Researcher: The binder covers a surface made largely of loops, where exposed aromatic side chains lie between two acidic patches. The target is a protein-tyrosine-phosphatase from Brevibacterium.

Target sequence: MKPFRIAFVCTGNICRSAMAEMMLKHELAGLGRTDIEVESFGISDEEVGNPIDYRARAELEKNEVPVTEHSPRQLRAEHLADIDLAIAMTSRHVAGIRRLEKQAGGHVPTVRMLHQFDEGANPNEDPETAAVADVADPWYGTADDFITTYRELADAQPGIITAVDAIRDN

The starting design is a three-helix minibinder of 64 residues: PTARERRHARRQLVPEYLARKAAIQAKYRRKLSEALLNGTYQELRFSIMMNAVAELKALQREYP

Predicted starting complex, target first:
């Protein structure tokens, strides 16, 4: 049985998507789930070679989420074949994924925005029409903005897990 | 929630604070975009971030 593969996607892969990856890995480990693999990417390469943002690390540590070694990497068309669900932080990131899909020519992941997984939201809508908010880039903020980002990511986790189970049961 | 988390939440309800925060964020987004275009992003990203944080902290002190 091949594991279900989730990829979180933001711009630089040092804040939102890196946090989301570490948080969901931690949640899945606590649930004993080994059937879901989680990774993350940026749409751009501007942070390649840099560590996770120190404010993101601090917020994760405050919430007792393990911070593992992280190497930011750019999403490329060849990665799409190995992704079942791509979760974008913003509508701009959705557009970036769609551009890569055109280049890939083969398998494409299911694409959603993070807030589609909030309680009461519809995770089955196309992300382009779902009318959900972006996850704001906390890079342009203080430690307090990372608190907000953490909460947004955490609130979506139950919906993400439920959606994966629903997709797999099809 | 902590006292810090309560202050943060209260600020999110203040339109003047949000407008001023957005203006600071837009200024630093422009500076980073210019650094990307000029090939100086890796050199300048951290100093630009630290300046943005300093301005945002100063703004926060005006809205306790």
């Amino acid at each position: 049985m091949k594991p279900f593969r989730i990829a979180f996607v933001c711009t630089g892969n040092i804040c939102r998507s890196a946090m989301a990856e570490m948080m969901l890995k931690h949640e899945l480990a606590g649930l004993g789930r080994t059937d879901i693999e989680v990774e993350s990417f940026g749409i751009s390469d501007e942070e390649v070679g840099n560590p996770i943002d120190y404010r993101a690390r601090a917020e994760l540590e405050k919430n007792e989420v393990p911070v593992t070694e992280h190497s930011p990497r750019q999403l490329r068309a060849e990665h799409l074949a190995d992704i079942d669900l791509a979760i974008a932080m913003t509508s701009r990131h959705v557009a970036g994924i769609r551009r890569l899909e055109k280049q890939a020519g083969g398998h494409v992941p299911t694409v959603r925005m993070l807030h589609q997984f909030d309680e009461g939201a519809n995770p089955n809508e196309d992300p382009e029409t779902a009318a959900v908010a972006d996850v704001a880039d906390p890079w342009y903020g203080t430690a307090d903005d990372f608190i907000t980002t953490y909460r947004e990511l955490a609130d979506a986790q139950p919906g993400i897990i439920t959606a994966v189970d629903a997709i797999r049961d099809n | 929630p902590t006292a810090r988390e309560r202050r943060h939440a209260r600020r999110q309800l203040v339109p003047e604070y949000l407008a001023r925060k957005a203006a600071i964020q837009a200024k630093y987004r422009r500076k980073l975009s210019e650094a990307l275009l000029n090939g100086t992003y890796q050199e300048l990203r951290f100093s630009i971030m630290m300046n943005a944080v300093a301005e945002l902290k100063a703004l926060q002190r005006e809205y306790p």

Modeller: Every structure and outcome here is a computed prediction, with no experiment to confirm it.

Researcher: The first round makes Lys21Gln, Gln42Glu and Leu56Tyr in the binder. Lys21 forms a salt bridge with target Asp145, Gln42 hydrogen-bonds to target Asn50 and the Glu46 backbone, and Leu56 rests on target Gly141 and Thr142. Do these substitutions improve binding?

Modeller: No, predicted binding is far worse, with no reliable placement of the binder. Removing a positive charge and adding a negative one probably suits this acidic surface poorly.

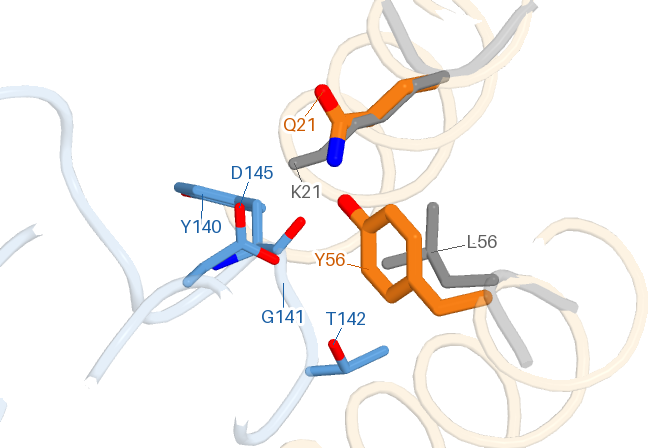
Leu56Tyr and Lys21Gln overlaid on the earlier pose near target Gly141, Thr142 and Asp145, with old side chains gray, new ones orange and target residues blue. Each close-up shows one of several predicted models, with close polar atoms joined by dashes; the text counts only contacts that most of the models share.

Researcher: Binder Leu36 and Tyr41 both lie against target Glu46, and Tyr41 also hydrogen-bonds to target Glu47. Is binding lower or higher after Leu36Tyr and Tyr41Lys?

Modeller: Much lower in the prediction, and the pose is uncertain. Lysine complements the glutamates in charge but may not replace the ring's packing.

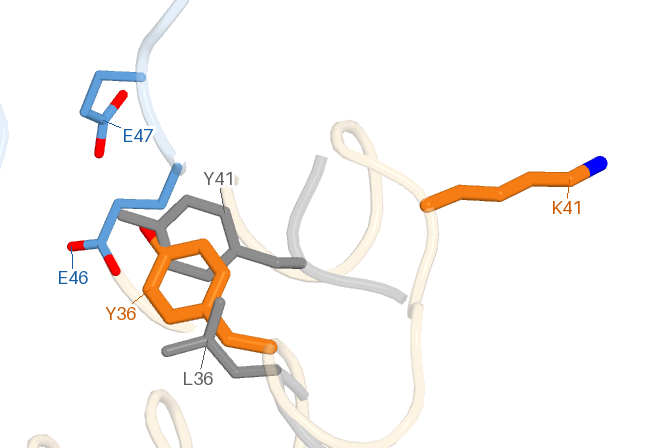
Leu36Tyr and Tyr41Lys overlaid near target Glu46 and Glu47.

Researcher: Say what Lys21Ile and Tyr41Arg do, replacing the partners of target Asp145 and of those two glutamates.

Modeller: They greatly loosen the modelled interaction, leaving no dependable contacts. The missing salt bridge, the missing ring or both could be responsible.

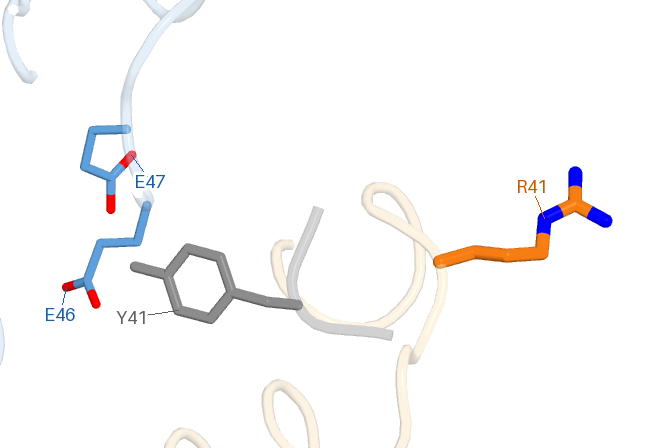
Tyr41Arg overlaid near target Glu46 and Glu47.

Researcher: In the binder's third helix, Arg45 pairs with target Glu47 and touches Asn50, while Leu56 covers target Gly141 and Thr142. Do Arg45Ile and Leu56Ser improve binding?

Modeller: No, they make predicted binding far worse, and no clear pose emerges. Isoleucine cannot form a salt bridge and serine offers little packing surface, so two separate patches may weaken together.

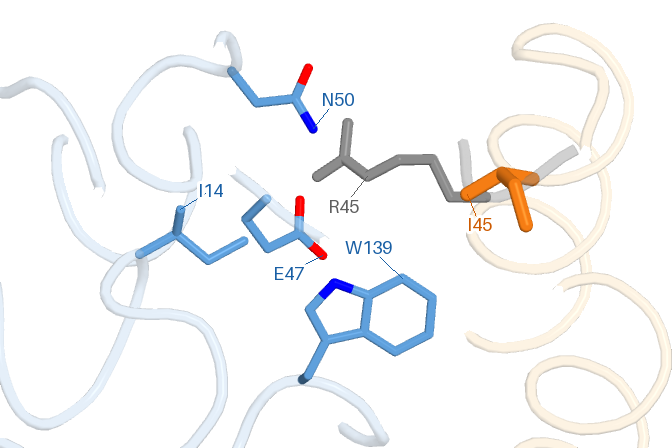
Arg45Ile overlaid near target Glu47, Asn50 and Trp139.

Researcher: Binder Met49 lies against target Tyr54, Arg55 and Trp139, and Gln42 bonds to target Glu46 and Asn50. Is binding lower or higher after Gln42Ser and Met49Asp?

Modeller: Far lower, as computed, with no trustworthy placement. Serine may be too short for glutamine's bonds, and burying a charged aspartate beside aromatic rings is probably costly.

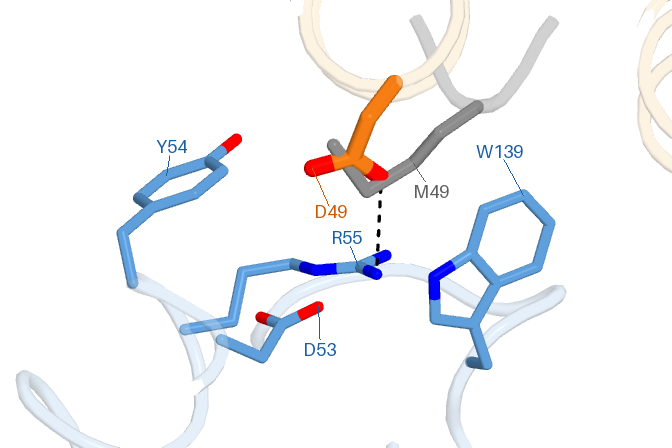
Met49Asp with target Tyr54, Arg55 and Trp139.

Researcher: What do Lys21Asn, Arg29Gly and Gln60Arg do? Lys21 pairs with target Asp145, Arg29 leans on target Tyr140, and Gln60 hydrogen-bonds to target Thr142 and Asp144.

Modeller: They loosen the predicted interaction severely. Arg60 keeps the Thr142 bond and pairs with Asp145, but Asn21 has no steady partner and Gly29 only grazes Tyr140. Despite some new packing elsewhere, binder His8 and Gln25 lose their hydrogen bonds to the target. Glycine may also destabilize the second helix.

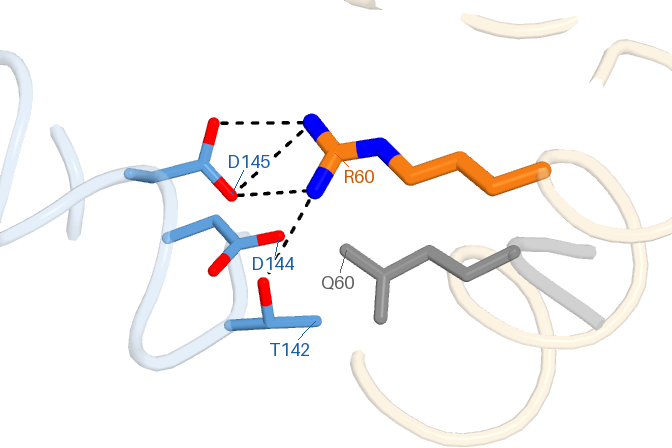
Gln60Arg with target Thr142, Asp144 and Asp145.

Researcher: Arg4Phe, Arg29Ile and Leu56His replace a salt bridge to target Asp144 and the side chains covering target Tyr140, Gly141 and Thr142. Does binding improve?

Modeller: No, it is predicted to be worse. Phe4 meets target Asp144 and Ile147, Ile29 stays on Tyr140, and His56 bonds to the Tyr140 backbone. However, binder Gln25 loses its bond to that backbone and Gln60 its bond to Thr142, which may outweigh the gains.

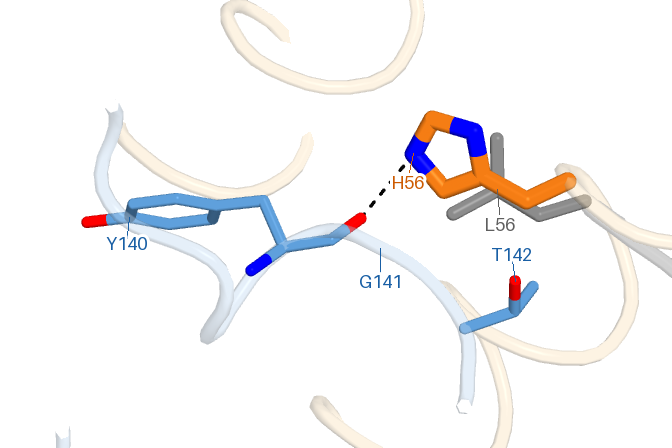
Leu56His with target Tyr140, Gly141 and Thr142.

Researcher: Is binding lower or higher after Leu36Ile and Arg45Tyr, where the leucine touches target Glu46 and the arginine pairs with target Glu47?

Modeller: Far lower in the prediction, with the pose unresolved. Both uncharged replacements for Arg45 have fared badly, suggesting that its salt bridge matters, though neither comes alone.

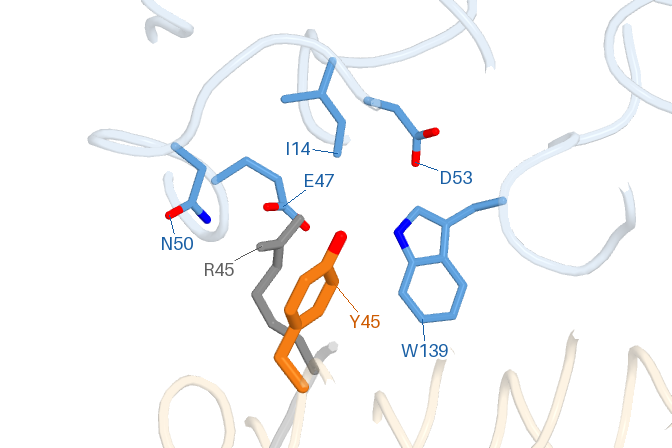
Arg45Tyr overlaid near target Glu47, Asn50 and Trp139.

Researcher: Binder Tyr28 just brushes target Tyr140, and Tyr41 sits against target Glu46 and Glu47. Say what Tyr28Trp and Tyr41Lys do.

Modeller: They greatly loosen the computed interaction, and no arrangement is convincing. Losing Tyr41 is again a suspect, although the larger ring could contribute. The starting design remains the running best.

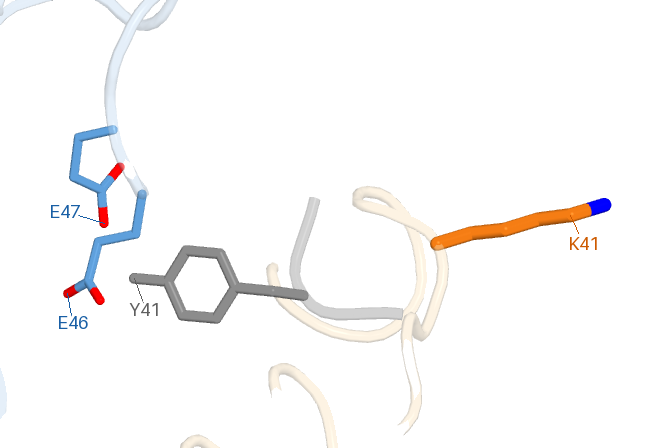
Tyr41Lys overlaid near target Glu46 and Glu47.

Researcher: Do Leu32Ala, Met49Asn and Gln60Lys improve binding? Leu32 touches target Trp139 and Tyr140, Met49 touches target Tyr54, Arg55 and Trp139, and Gln60 bonds to target Thr142 and Asp144.

Modeller: Yes, predicted binding improves, and this becomes the running best. Asn49 lies against Trp139 and hydrogen-bonds to its backbone, while Lys60 keeps the Thr142 bond and forms a salt bridge with Asp144. Ala32 still touches Tyr140, and binder Ile48 now reaches Trp139, though binder Phe46 leaves Tyr54. Unlike the earlier aspartate, asparagine is neutral and its side chain donates hydrogen bonds, which may help, but no single substitution can take the credit.

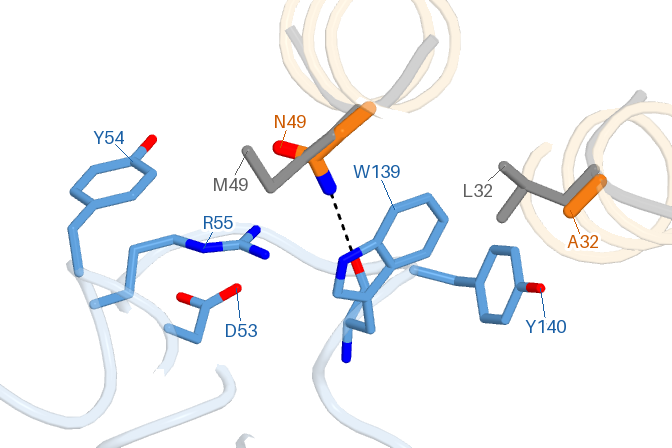
Met49Asn and Leu32Ala with target Tyr54, Arg55, Trp139 and Tyr140.

Researcher: On that design, is binding lower or higher after Lys21Gln, Tyr41Phe and Gln42Glu? The old side chains bond to target Asp145, Glu47, and Glu46 with Asn50, respectively.

Modeller: Much lower, as modelled, without a settled pose. Phenylalanine keeps the ring but lacks the hydroxyl. The other two substitutions already figured in a poor round, so their shift toward negative charge could be enough.

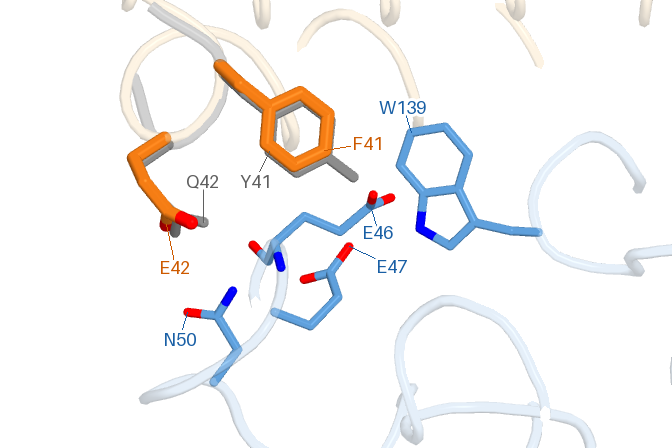
Tyr41Phe and Gln42Glu overlaid near target Glu46, Glu47 and Asn50.

Researcher: What do Arg29Leu, Asn49Val and Leu56Trp do? The old residues line the target loop from Trp139 to Thr142.

Modeller: They loosen the predicted interaction sharply, leaving the binder's position in doubt. Valine cannot make asparagine's hydrogen bond, and tryptophan may be too bulky against Gly141.

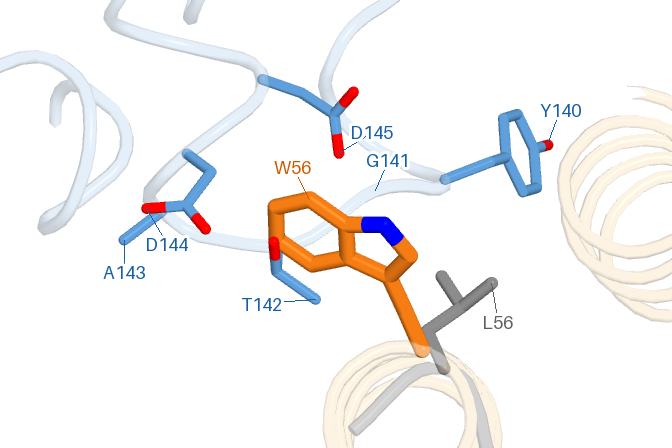
Leu56Trp overlaid near target Tyr140, Gly141 and Thr142.

Researcher: Binder Gln12 has no lasting target contact, and Lys57 only skims target Thr142. Do Gln12Leu and Lys57Glu improve binding?

Modeller: Yes, in the prediction, and both join the running best. Leu12 lightly touches target Thr148, and Glu57 settles against Thr142 as binder Lys60 lets go of it. These small shifts don't clearly explain the gain.

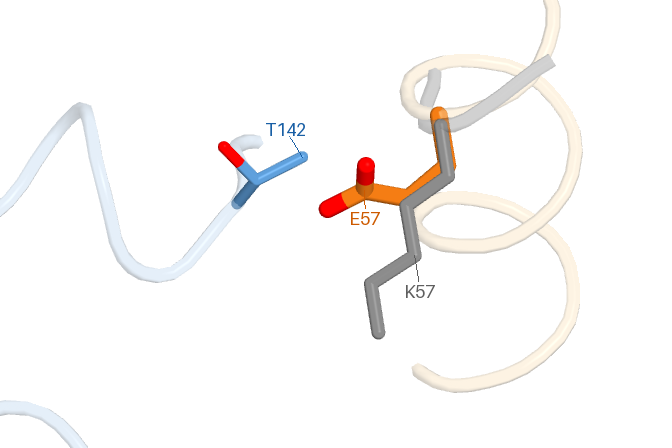
Lys57Glu with target Thr142.

Researcher: Binder Glu5 pairs with target Lys62 and touches Ile147, while Leu12 and Glu57 lie by those two threonines. Is binding lower or higher after Glu5His, Leu12Lys and Glu57Arg?

Modeller: Far lower, as computed, and the pose changes. His5 has no steady partner, while Lys12 and Arg57 meet target Thr129 and Ala131. Losing the Lys62 bridge may help dislodge the binder, and extra positive charge is evidently no general remedy.

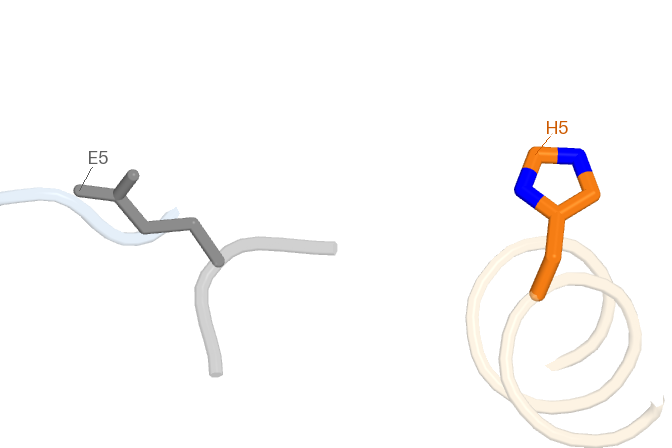
Glu5His with the old binder laid onto the new pose and no target residue near enough to draw.

Researcher: Say what Pro1Ser, Arg4Gln and Tyr17Phe do. Pro1 and Tyr17 have no regular target contact, while Arg4 pairs with target Asp144 but sits near the like charge of target Lys62.

Modeller: Nothing notable; the predicted interaction holds, and the running best is unchanged. Gln4 hydrogen-bonds to Asp144 and touches target Ile147, Ser1 grazes Lys62, and Phe17 stays out of contact. Less repulsion may offset the lost salt bridge.

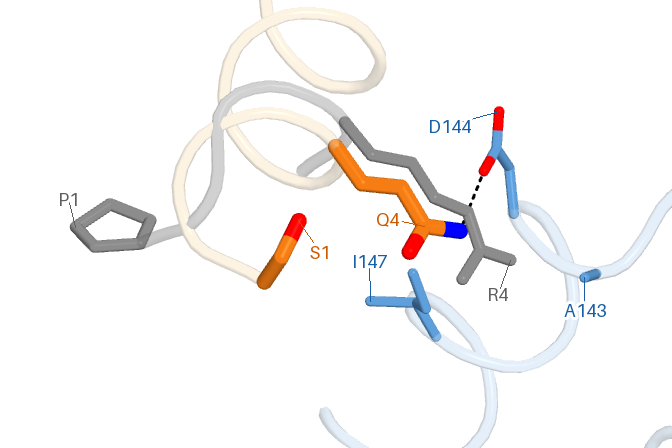
Arg4Gln and Pro1Ser with target Ala143, Asp144 and Ile147.

Researcher: Does Arg4Gln, replacing that same partner of Asp144, improve binding alongside Ala23Val and Ala52Ser? Neither alanine consistently touches the target.

Modeller: Yes, modelled binding improves, and all three enter the running best. Gln4 again meets Asp144 and Ile147, Ser52 brushes target Tyr140, and Val23 has no steady target contact. Since the previous round was neutral, the accompanying substitutions seem to matter, though the contacts don't show how.

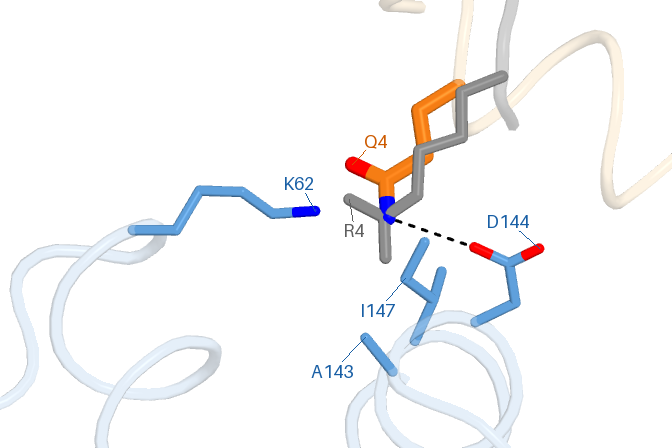
Arg4Gln with target Lys62, Asp144 and Ile147.

Researcher: Is binding lower or higher after Arg29Ala, Leu36Arg and Leu37Arg in the second helix? Arg29 rests on target Tyr140, Leu36 rests on target Glu46, and Leu37 has no target partner.

Modeller: Lower, by prediction, even though Ala29 still touches Tyr140 and Arg36 forms a salt bridge with Glu46. Arg37 remains unengaged. The cost may lie elsewhere: binder Arg45 and Met50 lose their packing against target Asn50 and Tyr54, and binder Glu5 nears the like charge of target Glu59.

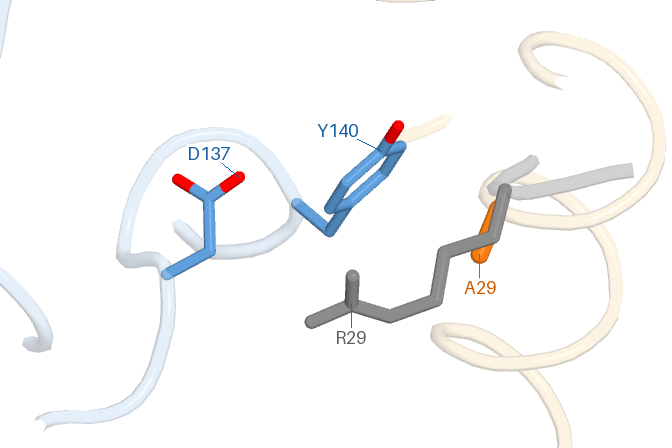
Arg29Ala with target Asp137 and Tyr140.

Researcher: What do His8Lys, Leu56Phe and Lys60Arg do? His8 bonds to target Thr148 and the Asp144 backbone and touches Ile147. Leu56 covers target Gly141 and Thr142, and Lys60 pairs with Asp144.

Modeller: They greatly loosen the predicted interaction. Phe56 adds contact with target Tyr140, but Lys8 keeps only packing against Asp144, Arg60 hardly reaches it, and binder Glu5 loses target Lys62 and Ile147. The first helix's hold probably suffers without histidine's hydrogen bonds.

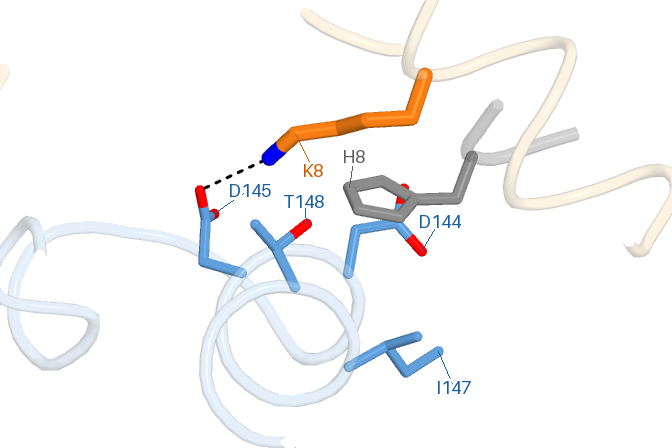
His8Lys with target Asp144, Ile147 and Thr148.

Researcher: Which design is best overall?

Modeller: The one carrying Arg4Gln, Gln12Leu, Ala23Val, Leu32Ala, Met49Asn, Ala52Ser, Lys57Glu and Gln60Lys. Its predicted binding is far better than the starting design's, and its interface is modelled with confidence.

Its sequence: PTAQERRHARRLLVPEYLARKAVIQAKYRRKASEALLNGTYQELRFSINMNSVAELEALKREYP

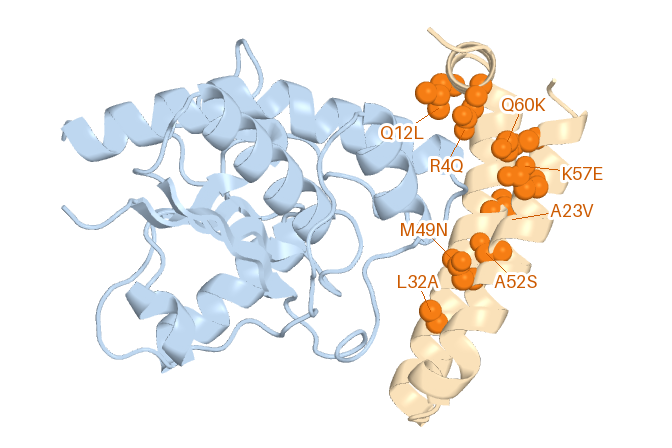
The whole final complex, with the target pale blue, the binder pale orange and side chains that differ from the start as orange spheres.

Researcher: What does this target want from a binder?

Modeller: The predictions favor well-placed hydrogen bonds and salt bridges at both acidic patches. Around target Glu46, Glu47 and Asn50, that means the binder's Tyr41 ring and hydroxyl, Gln42 amide and Arg45 charge, with Leu36 packed alongside. Around target Asp144 and Asp145, it means positive Arg11, Lys21 and Lys60, plus hydrogen bonds from Gln4 and His8, while binder Glu5 answers target Lys62.

Between the patches, they favor a close fit to the target loop: binder Ile48 and a neutral amide at position 49 against Trp139, binder Gln25, Arg29 and a small Ala32 against Tyr140, and binder Leu56 and Glu57 along Gly141 and Thr142.

They disfavor designs that remove Lys21, Tyr41 or Arg45, put acids at positions 42 or 49, swap Leu56 for serine or an aromatic ring, or add positive charge at the expense of existing contacts. Because every round combines substitutions, each of these preferences remains an inference.